Nanobody substitutions against NrdH-redoxin

The target, NrdH-redoxin from Actinomycetota: MSPLLRRKSPEPADRTVTLVAKPGCHLCDEAREVIVRVTAELGAAFEEKDITQDEELYRRYWEQIPVTLVDGRQHDFWRVDESRLRKALGA

The starting nanobody: QVQLVESGGGLVQAGGSLRLSCAASGATSSLIDITWFRQAPGKEREFVAAVEWSDGSTTYLPSVKGRFTISRDNAKNTVYLQMSSLKPEDTAVYYCGGRAFSSGGGYEISVYWGQGTQVTVSS

Backbone model:
Amino acid sequence: MSPLLRRKSPEPADRTVTLVAKPGCHLCDEAREVIVRVTAELGAAFEEKDITQDEELYRRYWEQIPVTLVDGRQHDFWRVDESRLRKALGA
Amino acid sequence: QVQLVESGGGLVQAGGSLRLSCAASGATSSLIDITWFRQAPGKEREFVAAVEWSDGSTTYLPSVKGRFTISRDNAKNTVYLQMSSLKPEDTAVYYCGGRAFSSGGGYEISVYWGQGTQVTVSS
């Protein structure tokens, strides 16, 4: 019990994957396909943020889109690897 | 650290071909992939093509698919972009970018950029 309470590895269903993207972005479409599939399979939450709707997001991420965040922390950019994403989610 | 150097740019007539090279040196075993981008004057940088370092799988911008081919020479740590059927709208500075795992064994990903090579397609 104690070691699990100190874990930084929540269950996949407790995790959120955020795709930071913009319209008309080919790499974003490809990343979305992977993320949607993996999150649906593992029961994780998925959300998407559009950098054209937020000046701070645009300034921070425009060069790296698509950016994949796991629980708000940057996990990957430009592309997403299914195996690495599963590991980041605890699978 | 990884260093990337582009070469092979130049002036070519429409319908012509060029092969760009992106030579990687340094800690190349940490590379995840190499990606070509291009930037025309007054425009945002756009993705062109990428190749995974481990398995050689590729991804292309739809407008260049069928005209451009990205490939890798494992022995030379070099990625090529073979450009065919070139059009004036392909005129840009072409950059290679590399994603690599950080030294020290973590899962953090660093990005490395070349300085770019100019491609000019005349009509």
């Amino acid at each position: 019990m104690s070691p699990l309470l100190r874990r930084k590895s929540p269950e996949p269903a407790d995790r959120t994957v955020t795709l930071v993207a913009k319209p008309g972005c080919h790499l974003c479409d490809e990343a979305r396909e992977v993320i949607v599939r993996v999150t649906a399979e593992l029961g994780a939450a998925f959300e998407e943020k559009d950098i054209t709707q937020d000046e701070e997001l645009y300034r921070r991420y425009w060069e790296q889109i698509p950016v994949t965040l796991v629980d708000g922390r940057q996990h990957d950019f430009w592309r997403v690897d299914e195996s690495r994403l599963r590991k980041a989610l605890g699978a | 650290q990884v260093q990337l150097v582009e070469s092979g740019g130049g002036l070519v007539q429409a319908g012509g071909s060029l092969r760009l090279s992106c030579a990687a040196s340094g800690a190349t075993s940490s590379l995840i992939d190499i990606t070509w981008f291009r930037q025309a004057p007054g425009k945002e940088r756009e993705f062109v093509a990428a190749v995974e370092w481990s398995d050689g799988s590729t991804t292309y911008l739809p407008s260049v698919k069928g005209r451009f081919t990205i490939s890798r020479d494992n022995a030379k740590n070099t990625v090529y972009l073979q450009m065919s059927s070139l059009k004036p709208e392909d005129t840009a500075v072409y950059y290679c970018g590399g994603r690599a795992f950080s030294s020290g064994g973590g899962y953090e990903i660093s990005v490395y950029w070349g300085q770019g090579t100019q491609v000019t397609v005349s009509s």

The site centers on the target's stretch from H75 to R79, flanked by K22, H26, L27, E30, Y58, E63, Q64, R84 and K87. Numbering is sequential along each chain, without an antibody scheme. All structures here are modeled, so read every binding effect as a prediction, not a measurement. Each variant is built on, and compared with, the best design so far, called the incumbent.

1. True or false: would I to V at position 109 cost the nanobody predicted binding? True, binding is lost. In CDR3, I109 rests against the target's F77. The shorter valine may cover that ring less well, though the variant cannot be placed reliably.

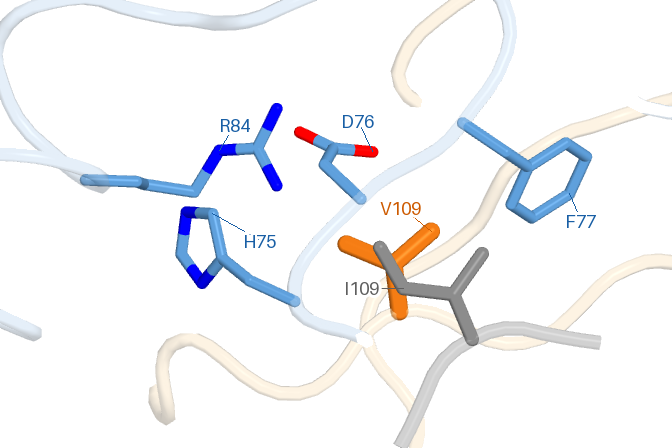
I109V near target H75, D76, F77 and R84, with the old side chain gray, the new one orange and target residues blue. Throughout, dashed lines are the polar contacts of just the one model drawn; only those that persist from model to model count as bonds in the text.

2. Do D to E at position 33 and R to M at position 99 leave predicted binding intact? No, they badly impair it, and the binding mode becomes uncertain. In CDR1, D33 pairs with the target's R79. In CDR3, R99 forms a salt bridge with target D76, hydrogen-bonds to the F77 backbone and lies against F77 and W78. Methionine cannot make those polar contacts, but neither substitution is isolated here.

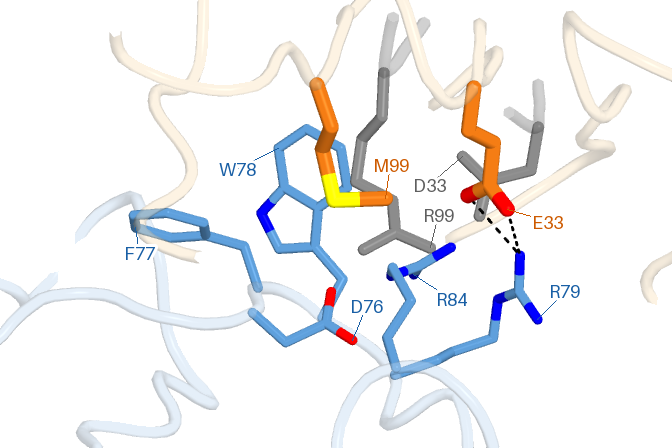
R99M and D33E near target D76, F77, W78 and R79.

3. Is the effect of A to K at position 50 on predicted affinity positive, negative or null? Strongly negative, with no dependable placement. A50, in CDR2, grazes the target's R79, so a long, positive lysine probably brings crowding and repulsion.

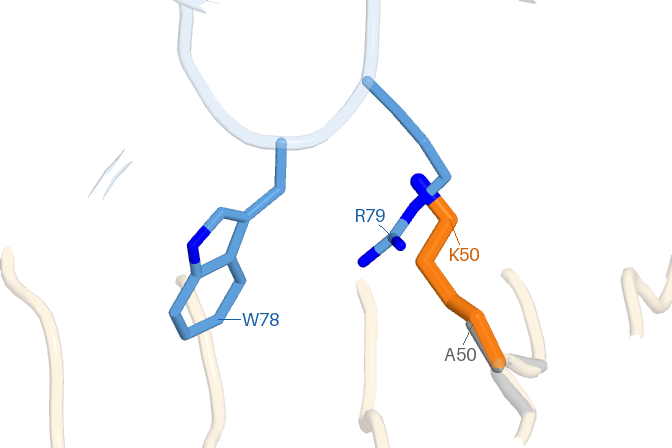
A50K, overlaid on the earlier pose, near target W78 and R79.

4. True or false: would T to Y at position 59 with R to D at position 99 reduce modeled binding? True, sharply, and the complex is left unresolved. T59, in CDR2, only brushes target H26 and E30. Aspartate at 99 would face the target's D76 with a like charge, a plausible cause, although tyrosine may contribute.

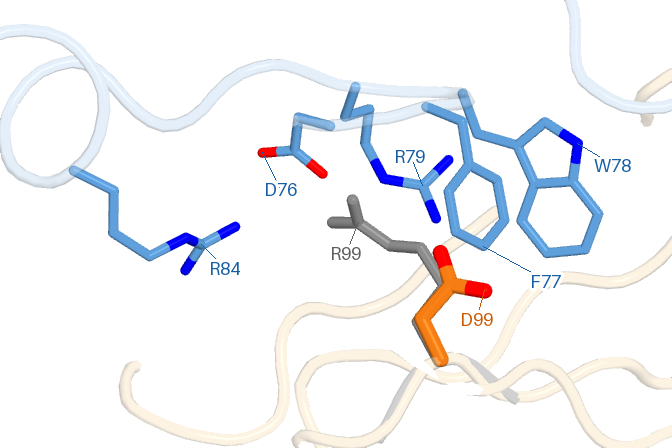
R99D, overlaid on the earlier pose, near target D76, F77, W78 and R79.

5. Does R to F at position 99 preserve predicted binding? No, it severely impairs it, and no trustworthy pose emerges. Phenylalanine might seem a match for the target's F77 and W78, but it offers neither a charge for D76 nor a hydrogen-bond donor. This lone substitution suggests that those polar contacts matter.

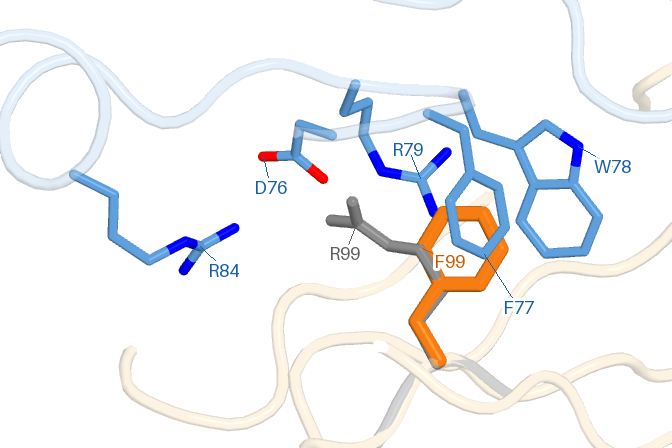
R99F, overlaid on the earlier pose, near target D76, F77 and W78.

6. Are R to W at position 99 and V to L at position 111 positive, negative or null for computed affinity? Strongly negative, again without a settled pose. V111, in CDR3, sits against target F77 and W78. Leucine may crowd them, while tryptophan gives up the salt bridge to target D76; the two effects cannot be separated.

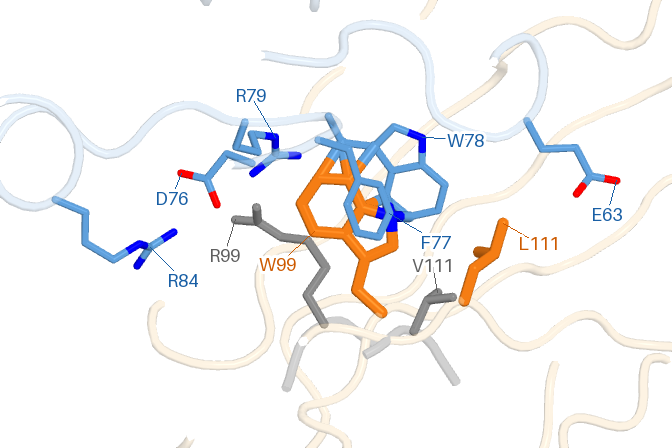
R99W and V111L near target E63, D76, F77 and W78.

7. True or false: would T to D at position 59 weaken predicted binding? False; it gains a great deal, and this variant becomes the incumbent. Threonine skims target H26 and E30, whereas aspartate sits near the like-charged E30. That would normally be unfavorable, so the contacts do not explain the gain.

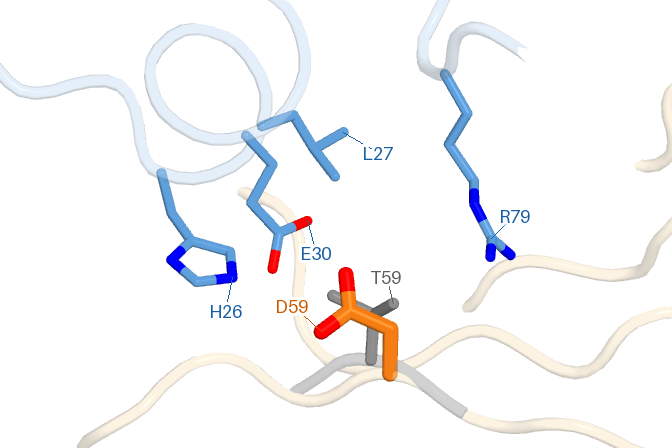
T59D near target H26, L27, E30 and R79.

8. Does D to F at position 59 leave modeled binding intact? No, it greatly impairs it. The ring finds no lasting partner, the pose shifts, and the nanobody's framework W113 leaves the target's E63. Removing the like charge near target E30 is evidently not enough.

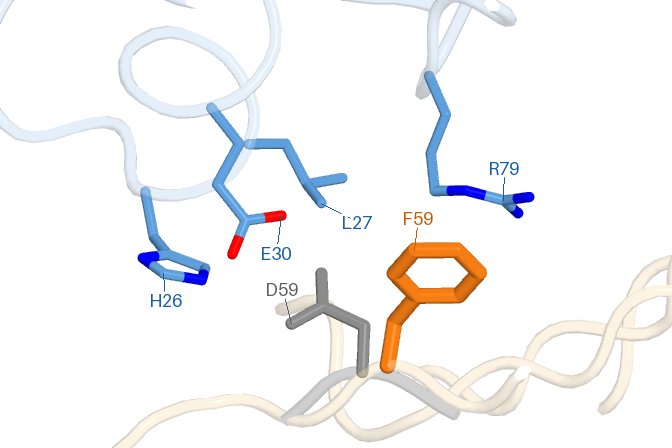
D59F near target H26, L27, E30 and R79.

9. Is the predicted effect of D to T at position 59, F to Y at position 101 and Y to R at position 107 positive, negative or null? Strongly negative. The nanobody binds differently, with T59 against target T52. In CDR3, position 101 trades packing with target R84 for glancing contact with L27 and R79. Position 107 leaves the fringe of target H75 and K87 for packing and a backbone hydrogen bond with R79. Undoing variant 7 could account for much of the loss.

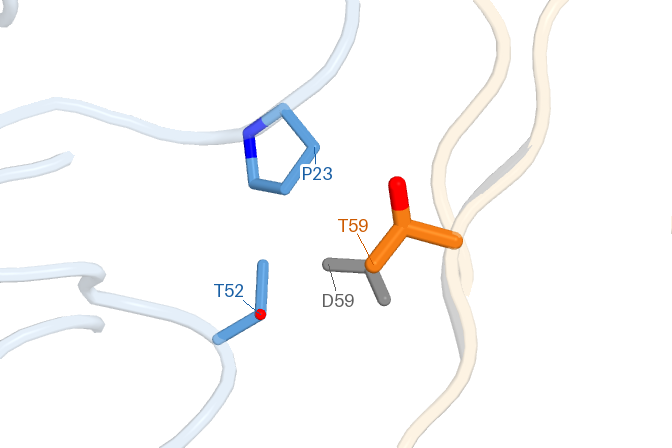
D59T near target P23 and T52, with the old binder overlaid on the new pose.

10. True or false: would D to H at position 59 cost predicted binding? True, binding is lost. Histidine removes the like charge near target E30 and leans on R79, yet fares worse. The position may favor a small acid, perhaps because that arginine is nearby.

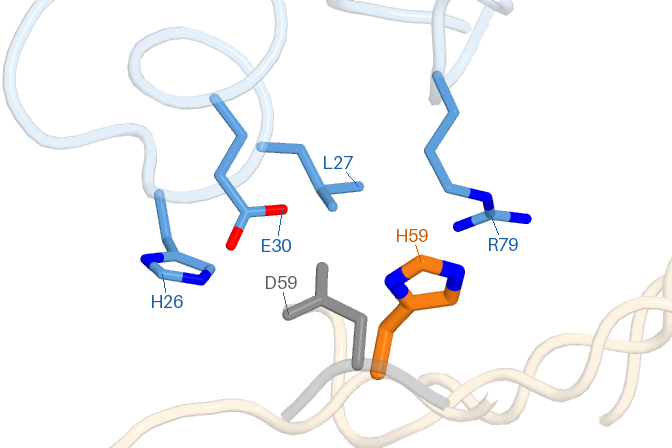
D59H near target H26, E30 and R79.

11. Do I to Y at position 32 and D to E at position 33 keep computed binding intact? No, it falls steeply. In CDR1, position 32 exchanges a faint touch on target R84 for a hydrogen bond to D76. E33 keeps the salt bridge to target R79 and lies along it, and the nanobody's D59 now pairs with R79 too. These apparently useful contacts leave the loss unexplained.

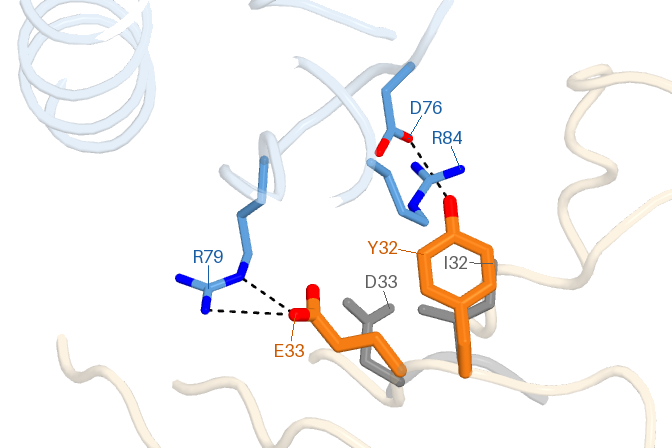
D33E and I32Y near target D76, R79 and R84.

12. Are G to S at position 97 and F to G at position 101 positive, negative or null for predicted affinity? Negative. At the base of CDR3, serine turns a marginal contact with target W78 into packing, but G101 has no ring to lay against target R84. That lost contact may outweigh the new one, even though the nanobody's R99 no longer sits near the like-charged R84.

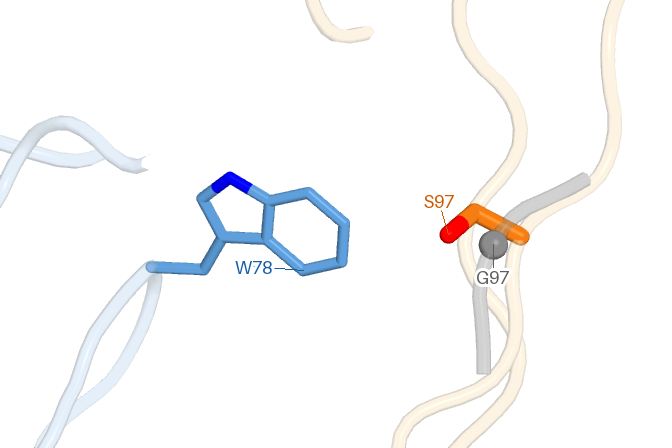
G97S near target W78.

13. True or false: would I to V at position 34 with D to T at position 59 lower modeled binding? True, by a wide margin. CDR1 position 34 has no stable target contact before or after, and T59 just brushes target E30. Losing the aspartate is the likelier cause, though valine could disturb the nanobody's core.

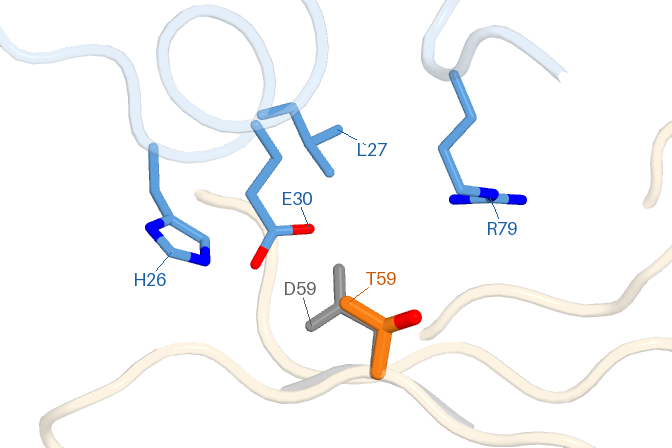
D59T near target H26, L27, E30 and R79.

14. Do D to T at position 59 and V to I at position 111 leave predicted binding intact? No, they badly impair it. I111 keeps valine's contacts with target F77 and W78 and adds Q64, while T59 only skims target H26, L27, E30 and R79. With the aspartate gone, isoleucine cannot be judged separately.

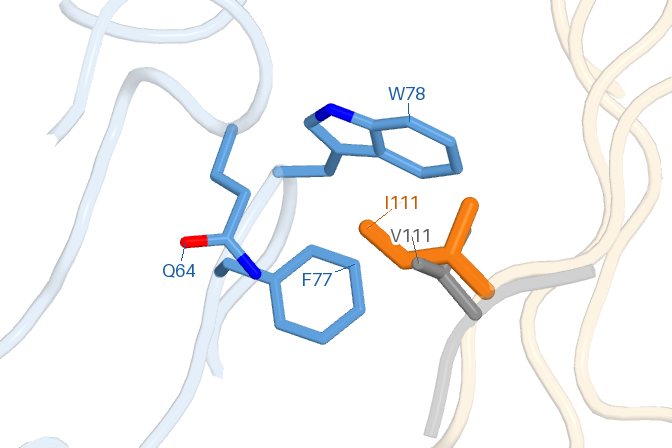
V111I near target Q64, F77 and W78.

15. Is the effect of Y to I at position 107 on computed affinity positive, negative or null? Essentially null, and the incumbent stays. Tyrosine hardly reaches target H75 and K87, and isoleucine makes no lasting contact, suggesting a peripheral position. The nanobody's W113 also slips off target E63 at no evident cost.

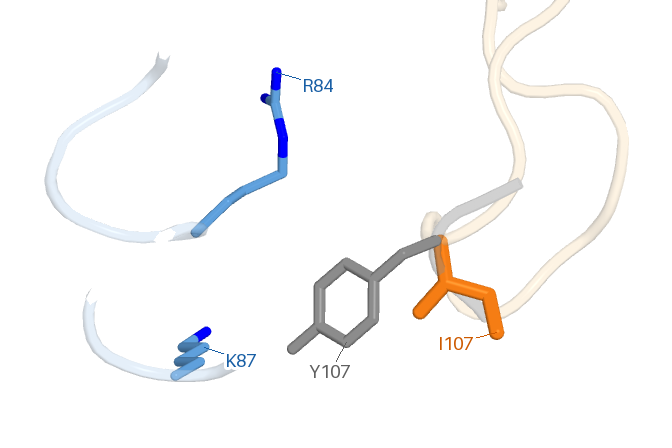
Y107I near target R84 and K87.

16. True or false: would G to E at position 97 cost predicted binding? True, and heavily, with no reliable placement. Glycine lies just within reach of the target's W78, probably leaving little room or water for a long, charged side chain.

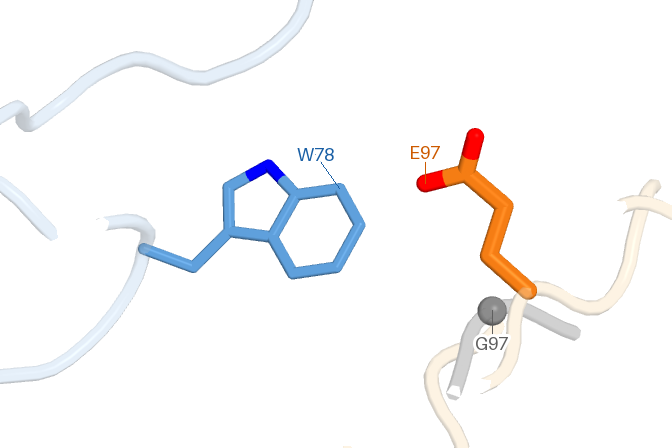
G97E near target W78.

17. Does T to I at position 35 preserve modeled binding? No, it impairs it. In CDR1, light contact with target W78 becomes packing against W78 and R79, while the nanobody's W113 leaves target E63. Isoleucine lacks the hydroxyl that bonds to R79 in some models, which may matter in this setting.

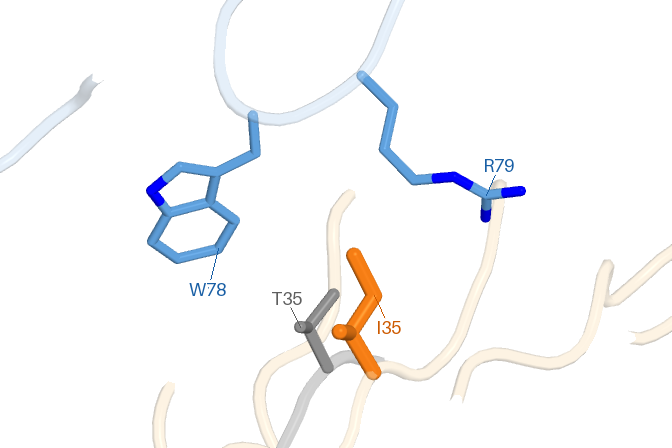
T35I near target W78 and R79.

18. Are I to L at position 109 and V to P at position 111 positive, negative or null for predicted affinity? Positive, and both pass into the new incumbent. Both positions still meet the target's F77, although 111 loses W78 here. Proline may stiffen CDR3, or leucine may fit better, but the contacts do not settle it.

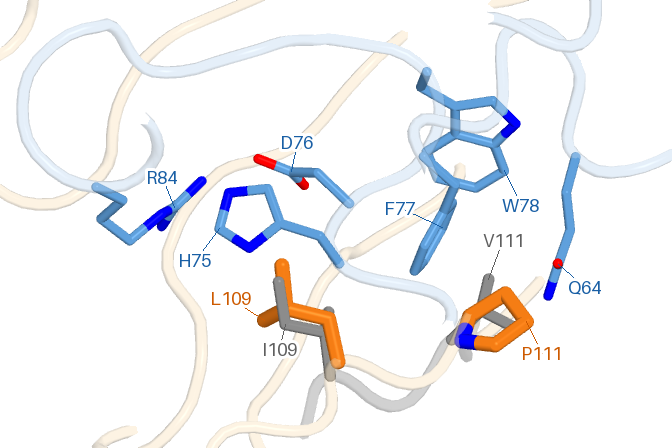
I109L and V111P near target Q64, D76, F77 and W78.

19. True or false: would T to I at position 35, R to K at position 99 and S to D at position 110 reduce predicted binding? False; it gains, and all three are kept. I35 trades a hydrogen bond to target R79 for packing with W78. K99 retains arginine's salt bridge to target D76, backbone hydrogen bonds to F77 and R79, and contact with F77 and W78, but sheds the like-charge approach to R79. CDR3 position 110 still just grazes target F77. Elsewhere, L109 reaches target D76, P111 reaches Q64, and W113 hydrogen-bonds to E63. Reduced repulsion may help, but no substitution earns sole credit, and I35 alone is unfavorable in variant 17.

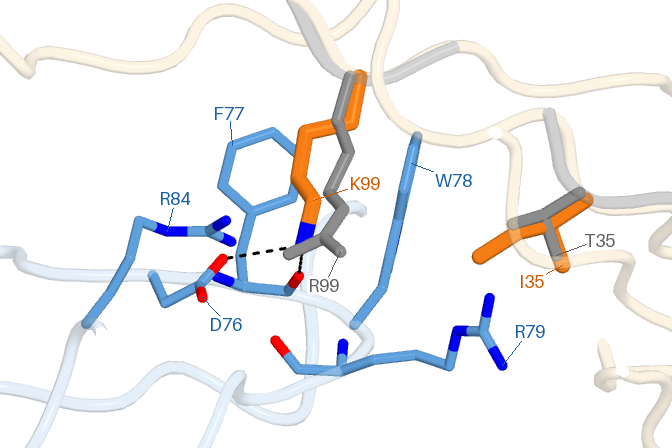
R99K and T35I near target D76, F77, W78 and R79.

The best design overall, predicted to bind far better than the start, carries I35, D59, K99, L109, D110 and P111: QVQLVESGGGLVQAGGSLRLSCAASGATSSLIDIIWFRQAPGKEREFVAAVEWSDGSTDYLPSVKGRFTISRDNAKNTVYLQMSSLKPEDTAVYYCGGKAFSSGGGYELDPYWGQGTQVTVSS

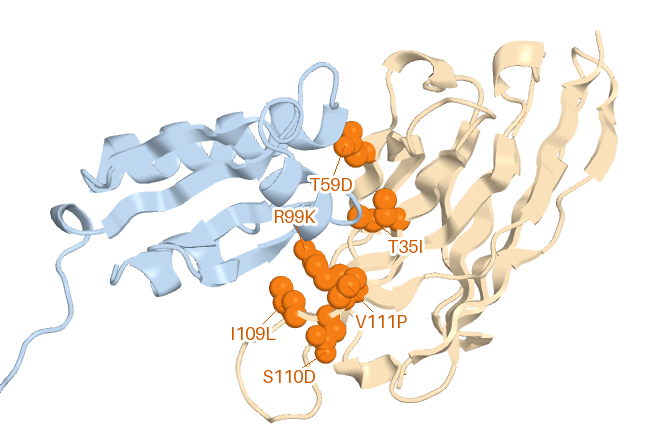
The final complex, with the target pale blue, the nanobody pale orange and side chains that differ from the start as orange spheres.

What does this target want? The predictions favor a positive hydrogen-bond donor at nanobody position 99, lysine or arginine, facing target D76 and the neighboring backbone. They favor nonpolar cover for target F77 and W78, supplied by the nanobody's I35, F37, L109, P111 and W113, with I35 supported only in combination. At position 59 they prefer aspartate to threonine, histidine or phenylalanine; in the final model it hydrogen-bonds to target H26.

Opposite charges complete the modeled interface: the nanobody's D33 and E52 meet target R79, E44 meets K22, and R45 meets E63. Its framework F47 and P62 cover target H26. Of these, only D33 is varied, and never alone.

The predictions argue against uncharged or acidic residues at 99, lysine at 50, glutamate at 97 and the shorter valine at 109. Extra contacts alone do not reliably improve predicted binding.